The target is an HTH cro/C1-type domain-containing protein from Eubacteriales.

Target sequence: MERFGVKLRQLREDKGLTQQEFASLLDMNRATISHYESNLSYPCADVLVKMANFFHVSVDQLLGRSGISVDVFDGLTEEQIQSVQEIMRQYRDMNHRLSQYEHSHCES

Starting nanobody, numbered sequentially along the chain: DVQLQESGGGLVQAGGSLRLSCAASGSILGFQLVGWWRQAPGKEREFVARIFNNRDIGLADSVKGRFTISIDSAENTLALQMNRLKPEDTAVYYCFALGRRSYWGQGTQVTVSS

Computed backbone of the complex, before any changes:
Amino acid sequence: MERFGVKLRQLREDKGLTQQEFASLLDMNRATISHYESNLSYPCADVLVKMANFFHVSVDQLLGRSGISVDVFDGLTEEQIQSVQEIMRQYRDMNHRLSQYEHSHCES
Amino acid sequence: DVQLQESGGGLVQAGGSLRLSCAASGSILGFQLVGWWRQAPGKEREFVARIFNNRDIGLADSVKGRFTISIDSAENTLALQMNRLKPEDTAVYYCFALGRRSYWGQGTQVTVSS
């Protein structure tokens, strides 16, 4: 059974980050990250959400509660990931503009 | 793979300003986090500033109020505006991007004379 500390370490190492680098990026100290990865302490809910957002995973995935571990970019190169993310951004922006047009059109 | 190239370093008097730029081989907006680190001689590399998800800015306490980090999407560059420079800011400054893994530039020297 996977523990939170093991999952956190795996996510950090997959990004190629040292504990110090990861801590600095989250505005935390390295000792705190070390304690989390060693299961010597556990983060509060706001820190869990911060980590989940940082890694683009759900809190359930971070805690090992999900039956499905999804890395939507698994098997893709960095260039391919960037292309997919740009396409997604463009569609979301277009949908936002269309929602505002439809609202305005219905009122006028 | 991903290549990052810093520019804008140099020698400046204390109290002066410099603007660093970082060009990326891929889209700068495609990285979940971009930022700047620095390393002074004989010291560990330290965090300076980052932008997370293209909107969430974090700065080290030692540079708050003096440094500004930004992305120029038209130029596809990450910038660091450094104002009111102090001799303690003397270091090699590294561009950093986090995507599939961490990527680092080669660094640009900033020297602040007293």

All structures and outcomes described here are model predictions, not experimental results.

## Design 1

Substituting G to H at position 26 and R to D at position 100 left predicted binding about the same as for the starting nanobody, the initial reference. In CDR1, H26 gave up glycine's faint contact with target Q82. In CDR3, D100 only brushed target D14 and K15, whereas R100 had made a backbone hydrogen bond to target E78 and rested against I81. Binder V2 and Y103 also lost E78, suggesting that this patch contributed little. Neither substitution was kept.

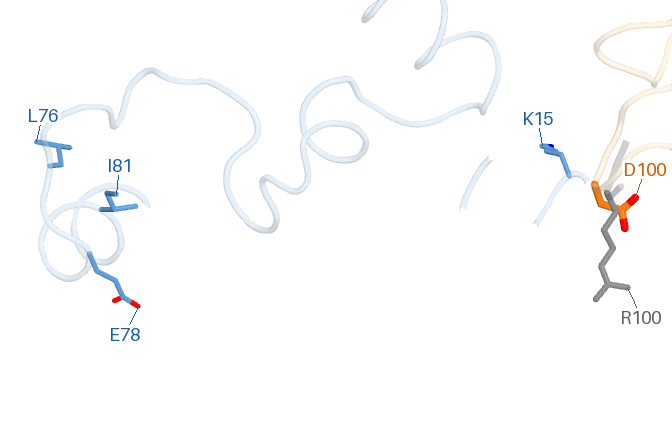
R to D at position 100 near target K15, L76, E78 and I81, with the old side chain gray, the new one orange and target residues blue. The close-ups each come from a single predicted structure, whose polar contacts are dashed; the discussion ignores those that don't recur across predictions.

## Design 2

Here Q to N at position 32 and S to L at position 102 lowered predicted binding. In the reference, CDR1's Q32 hydrogen-bonded to the backbone of target F54 and lay against H56, while CDR3's S102 bonded to the backbone of target K15 and G16. The variant could not be placed reliably on the target. Asparagine's shorter reach or leucine's bulk could have been responsible, and both were dropped.

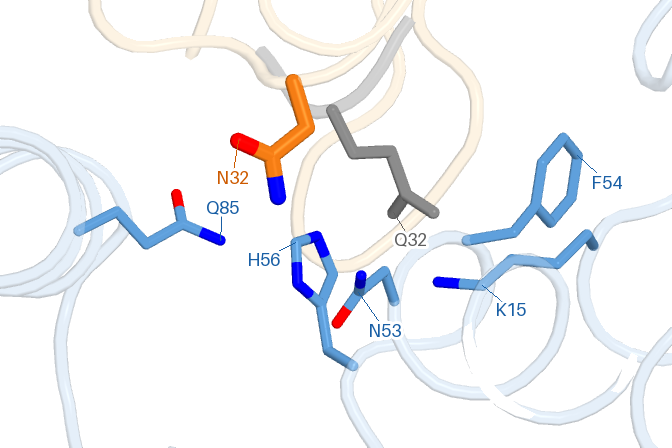
Q to N at position 32, with target K15, N53, F54 and H56.

## Design 3

The modeled complex suggested that L to I at position 33, G to A at position 99 and S to A at position 102 together tightened binding. In CDR1, I33 kept leucine's contact with target L25 and added F54, a suitable pair of neighbors for a branched hydrocarbon. A99 and A102 preserved the backbone hydrogen bonds to target K15, though the bond from position 102 to G16 disappeared.

Binder R100 moved its backbone bond from target E78 to K15, and binder L98 lost target L17. Better hydrophobic fit or a stiffer CDR3 may have helped, but no substitution could be credited alone. This design became the reference.

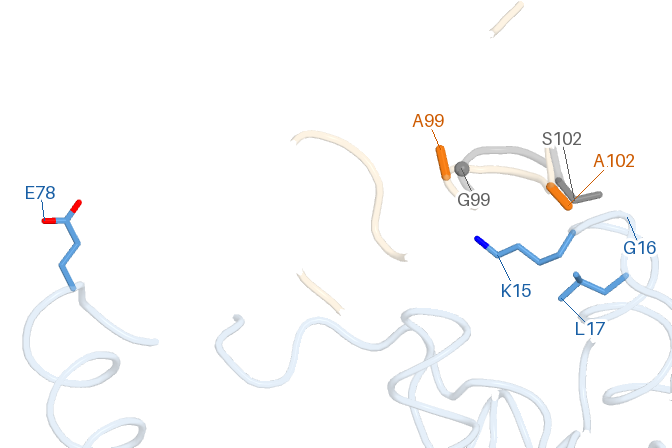
S to A at position 102 and G to A at position 99, with target K15, G16, L17 and E78.

## Design 4

The mutant with F to W at position 52 was expected to bind more avidly than the reference. This CDR2 phenylalanine had touched target F54 in the starting complex but had no consistent partner in the reference. Tryptophan reached target L26, K50 and F54. Its larger ring probably covered nonpolar surface that phenylalanine could not span. W52 was carried forward.

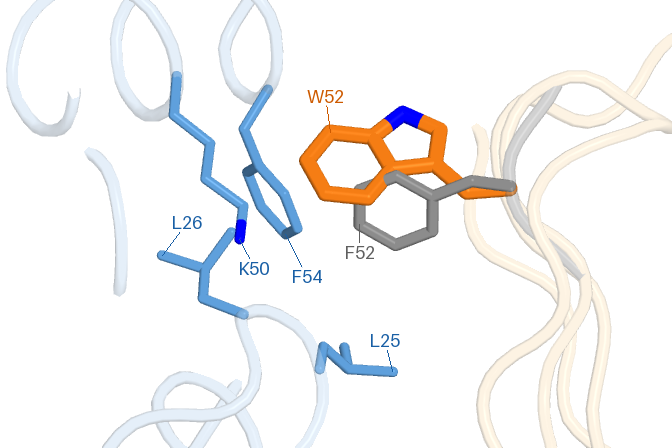
F to W at position 52, with the old binder laid onto the new pose beside target L25, L26, K50 and F54.

## Design 5

For A to T at position 102, the predicted verdict was reduced binding. Threonine kept the backbone pairing with target K15 and added a hydrogen bond to that residue's backbone, but lost the contact that alanine had with target L17 in the reference. Elsewhere, binder Q32, W37 and R101 lost touch with target H56, L25 and K15, respectively. The branched side chain may have fitted poorly so close to the target backbone. A102 stayed.

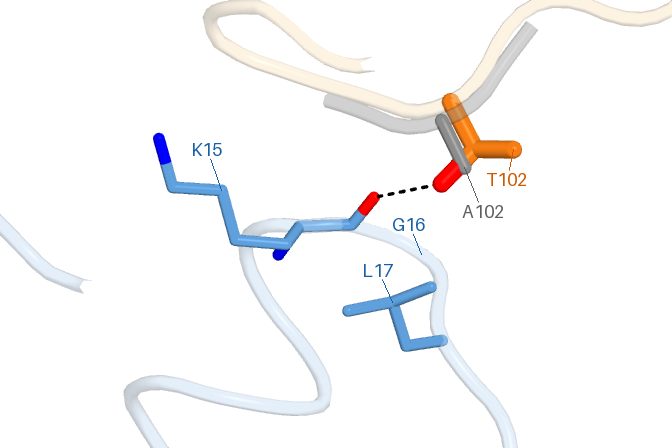
A to T at position 102, with target K15, G16 and L17.

## Design 6

Substituting Q to I at position 32 and W to I at position 52 made predicted binding far weaker, and no dependable binding mode emerged. Isoleucine lacks the amide with which Q32 could bond to the backbone of target F54, and it offers much less surface than the ring that had met target L26, K50 and F54. Either loss might have mattered. Both substitutions were discarded.

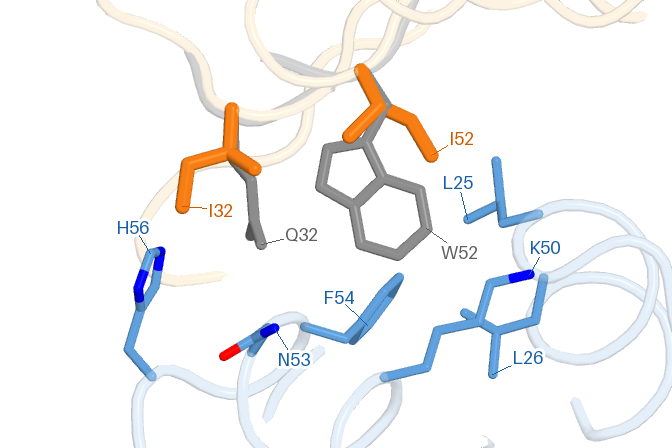
Q to I at position 32 and W to I at position 52, laid onto the earlier design's pose beside target L26, K50, F54 and H56.

## Design 7

Here A to L at position 102 sharply lowered predicted binding. Leucine retained both the backbone pairing with target K15 and the contact with L17, but binder F96 lost its own hold on L17. That small change did not fully explain so large a drop. Taken with the threonine result, it suggested a site with little room beyond a methyl group, and alanine was retained.

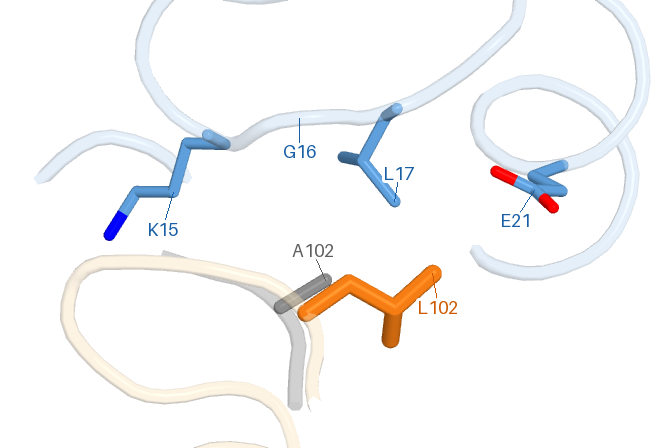
A to L at position 102, with target K15, G16, L17 and E21.

## Design 8

The modeled complex suggested that R to Y at position 55 left binding essentially unchanged. The CDR2 arginine had no lasting partner, and tyrosine merely grazed target H96, away from the main site. The position appeared too peripheral for an aromatic ring to add much, and the reference stood.

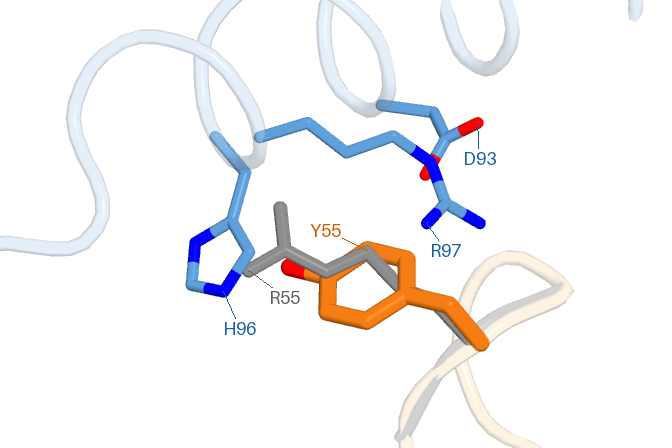
R to Y at position 55, with the old binder laid onto the new pose near target D93, H96 and R97.

## Design 9

The mutant with R to E at position 100 was predicted to bind more avidly than the reference. Both residues only skimmed target D14 and K15, so direct contacts did not explain the gain. A negative charge might suit the surroundings of K15, although aspartate had brought no gain in design 1, where it came with another substitution on an earlier background. E100 joined the reference.

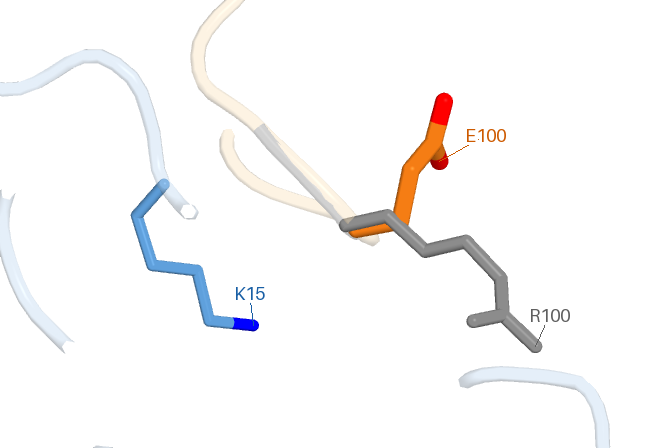
R to E at position 100, with the old binder laid onto the new pose beside target K15.

## Design 10

The computed verdict on R to K at position 101 was essentially unchanged binding. Both CDR3 side chains lay against target K15. Since like charges would not attract, the contact probably relied on the hydrocarbon stretch that arginine and lysine share. The reference kept R101.

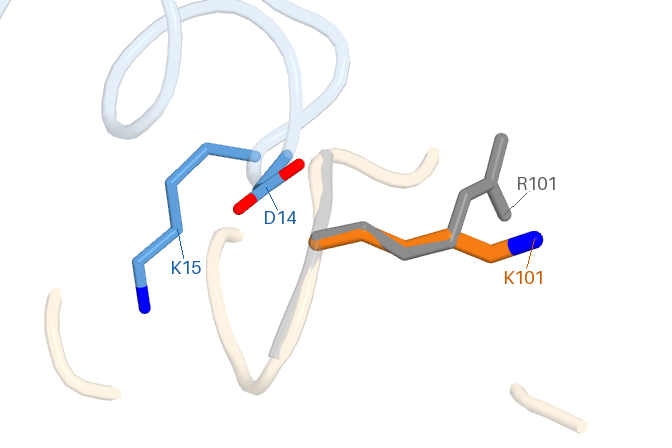
R to K at position 101, with target D14 and K15.

## Design 11

Substituting G to R at position 30 made predicted binding no different to speak of. Neither residue at this CDR1 position engaged the target consistently, so the added positive charge apparently found no partner. It was not adopted.

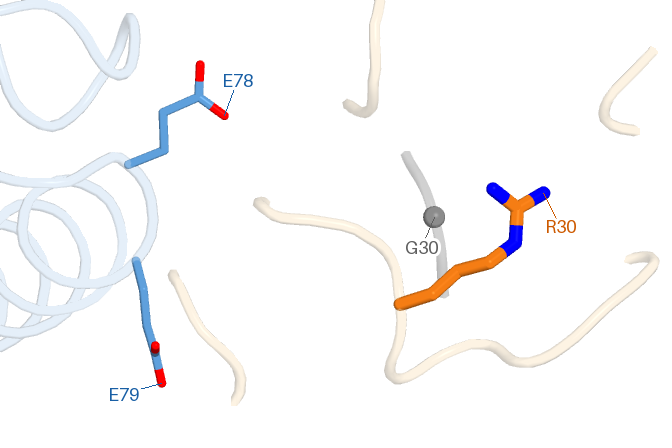
G to R at position 30, with target E78 and E79.

## Design 12

Here G to Y at position 30 and R to K at position 101 kept predicted binding roughly steady. Tyrosine, like arginine before it, found no regular contact from position 30, while K101 again rested against target K15. Binder A102 lost its contact with target L17 at no evident cost. The reference was unchanged.

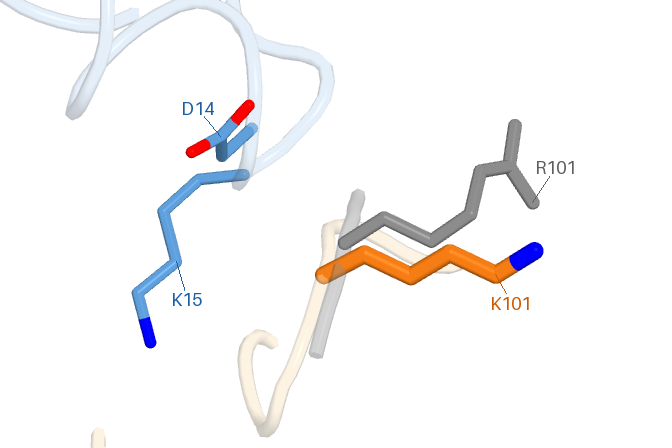
R to K at position 101 in design 12, with target D14 and K15.

## Design 13

The modeled complex suggested that R to G at position 50 with R to K at position 101 tightened binding. CDR2's R50 had lain against target L25 and hydrogen-bonded to its backbone, and glycine did neither. However, binder F47 and W52 now reached L25, with F47 leaving target S24 and W52 leaving L26 and K50. Framework R45 also gained a salt bridge with target E21.

K101 preserved the contact with target K15 and had been neutral alone on this same reference, so the gain probably came from position 50. Removing a long, charged side chain may have let the aromatic rings close around L25. Both substitutions were carried forward.

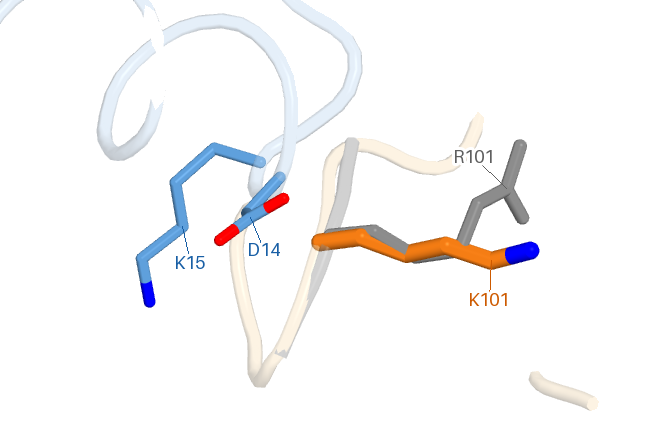
R to K at position 101 in design 13, with target D14 and K15.

## Design 14

The mutant with Q to E at position 32 and F to M at position 96 was expected to bind less avidly than the reference. Glutamate, which lacks glutamine's side-chain donor, exchanged the bond to the backbone of target F54 for a bond and close contact with H56. In CDR3, F96 had spanned target L17 and L25, whereas methionine only glanced off L25.

Binder I33 and F47 also lost target L25, and L98 lost K15. The hydrophobic center seemed to have loosened, though the two substitutions could not be separated. Neither was kept.

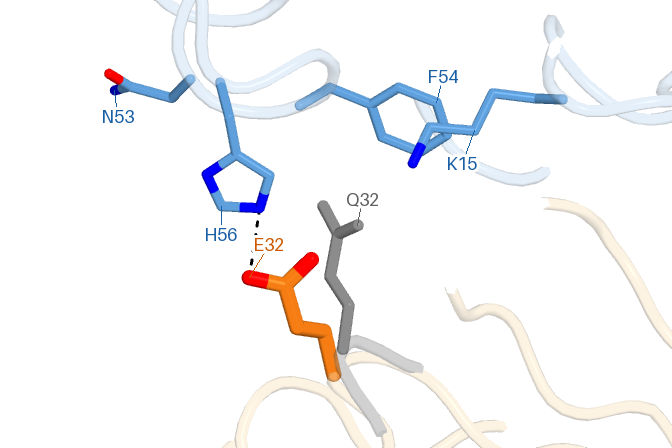
Q to E at position 32, with target K15, N53, F54 and H56.

## Design 15

For F to L at position 96, the predicted verdict was reduced binding. Leucine still met target L25 but no longer reached L17. Binder F47 lost L25 as well, and the salt bridge from binder R45 to target E21 disappeared. Hydrophobicity alone appeared insufficient here, with the broad ring probably needed to bridge both target leucines. F96 remained.

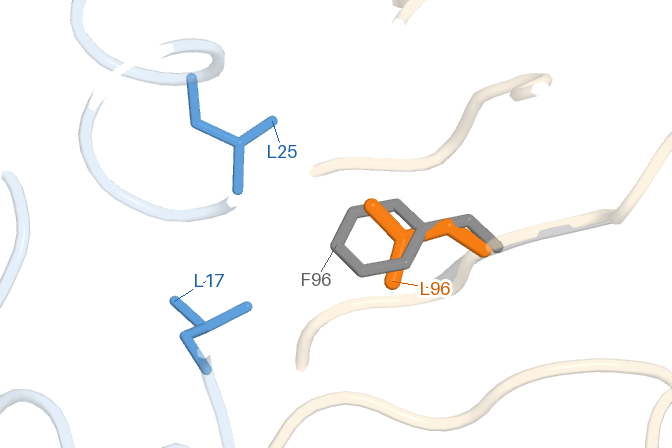
F to L at position 96, with target L17 and L25.

## Design 16

Substituting F to R at position 96, L to F at position 98 and E to D at position 100 made predicted binding weaker. R96 hydrogen-bonded to the backbone of target G16 in place of covering L17 and L25. F98 kept leucine's contact with target K15 but lost F54, and D100 lost glutamate's marginal contact with target D14 and K15.

The pose shifted. Binder Q32 gained a hydrogen bond to target K15 and contact with H56. Binder W37 gained a bond to target E21 but left S24 and L25, and binder R45 lost its salt bridge. The new polar contacts apparently failed to repay the lost hydrophobic ones, although no single cause was isolated. All three substitutions were dropped.

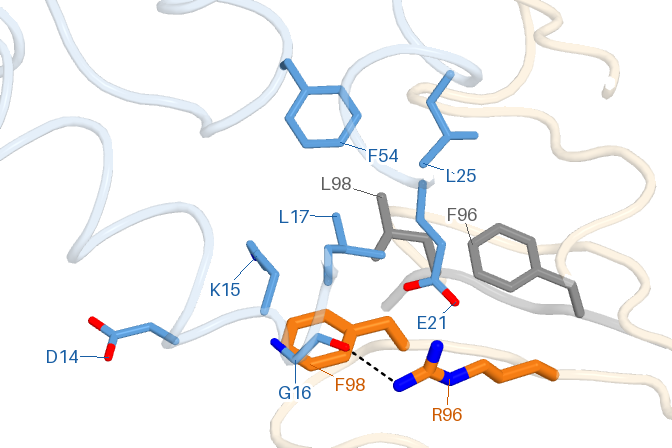
F to R at position 96 and L to F at position 98, with target K15, G16, L17, L25 and F54.

## What the predictions favored

Design 13 was the best overall, predicted to bind far better than the starting nanobody, with moderate confidence in its modeled interface. It carried I33, G50, W52, A99, E100, K101 and A102.

Final sequence: DVQLQESGGGLVQAGGSLRLSCAASGSILGFQIVGWWRQAPGKEREFVAGIWNNRDIGLADSVKGRFTISIDSAENTLALQMNRLKPEDTAVYYCFALAEKAYWGQGTQVTVSS

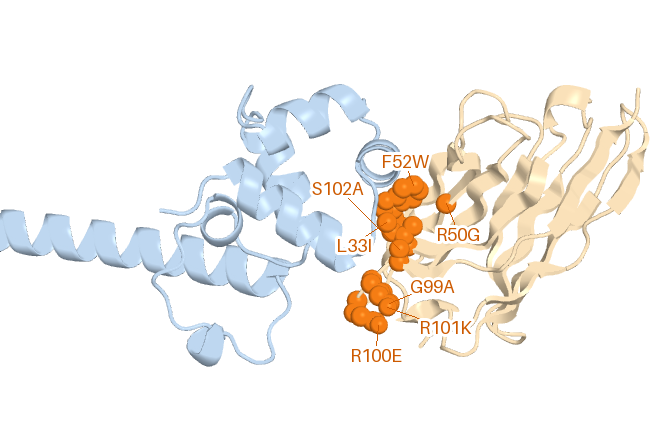
The whole final complex, with the target pale blue, the binder pale orange and side chains that differ from the start as orange spheres.

The predictions favored hydrophobic coverage of target L17, L25 and F54. Binder I33, W37, F47, W52 and F96 surrounded L25, with F96 also reaching L17, and I33 and L98 meeting F54. The clearest preferences were tryptophan at position 52 and phenylalanine at 96, probably helped by the space glycine left at 50.

Along target K15, the models favored backbone hydrogen bonds from binder A99 and A102, a small side chain at 102 and glutamate at 100, while accepting arginine or lysine at 101. Binder W37, R45 and W104 held target E21. Glutamine remained the safest choice at position 32 for bonding to the backbone of target F54, though it was never substituted alone.

Substitutions at binder positions 30 and 55 offered little. The predictions argued against enlarging A102, replacing the ring at 96, or trading hydrophobic contact around target L17 and L25 for extra hydrogen bonds.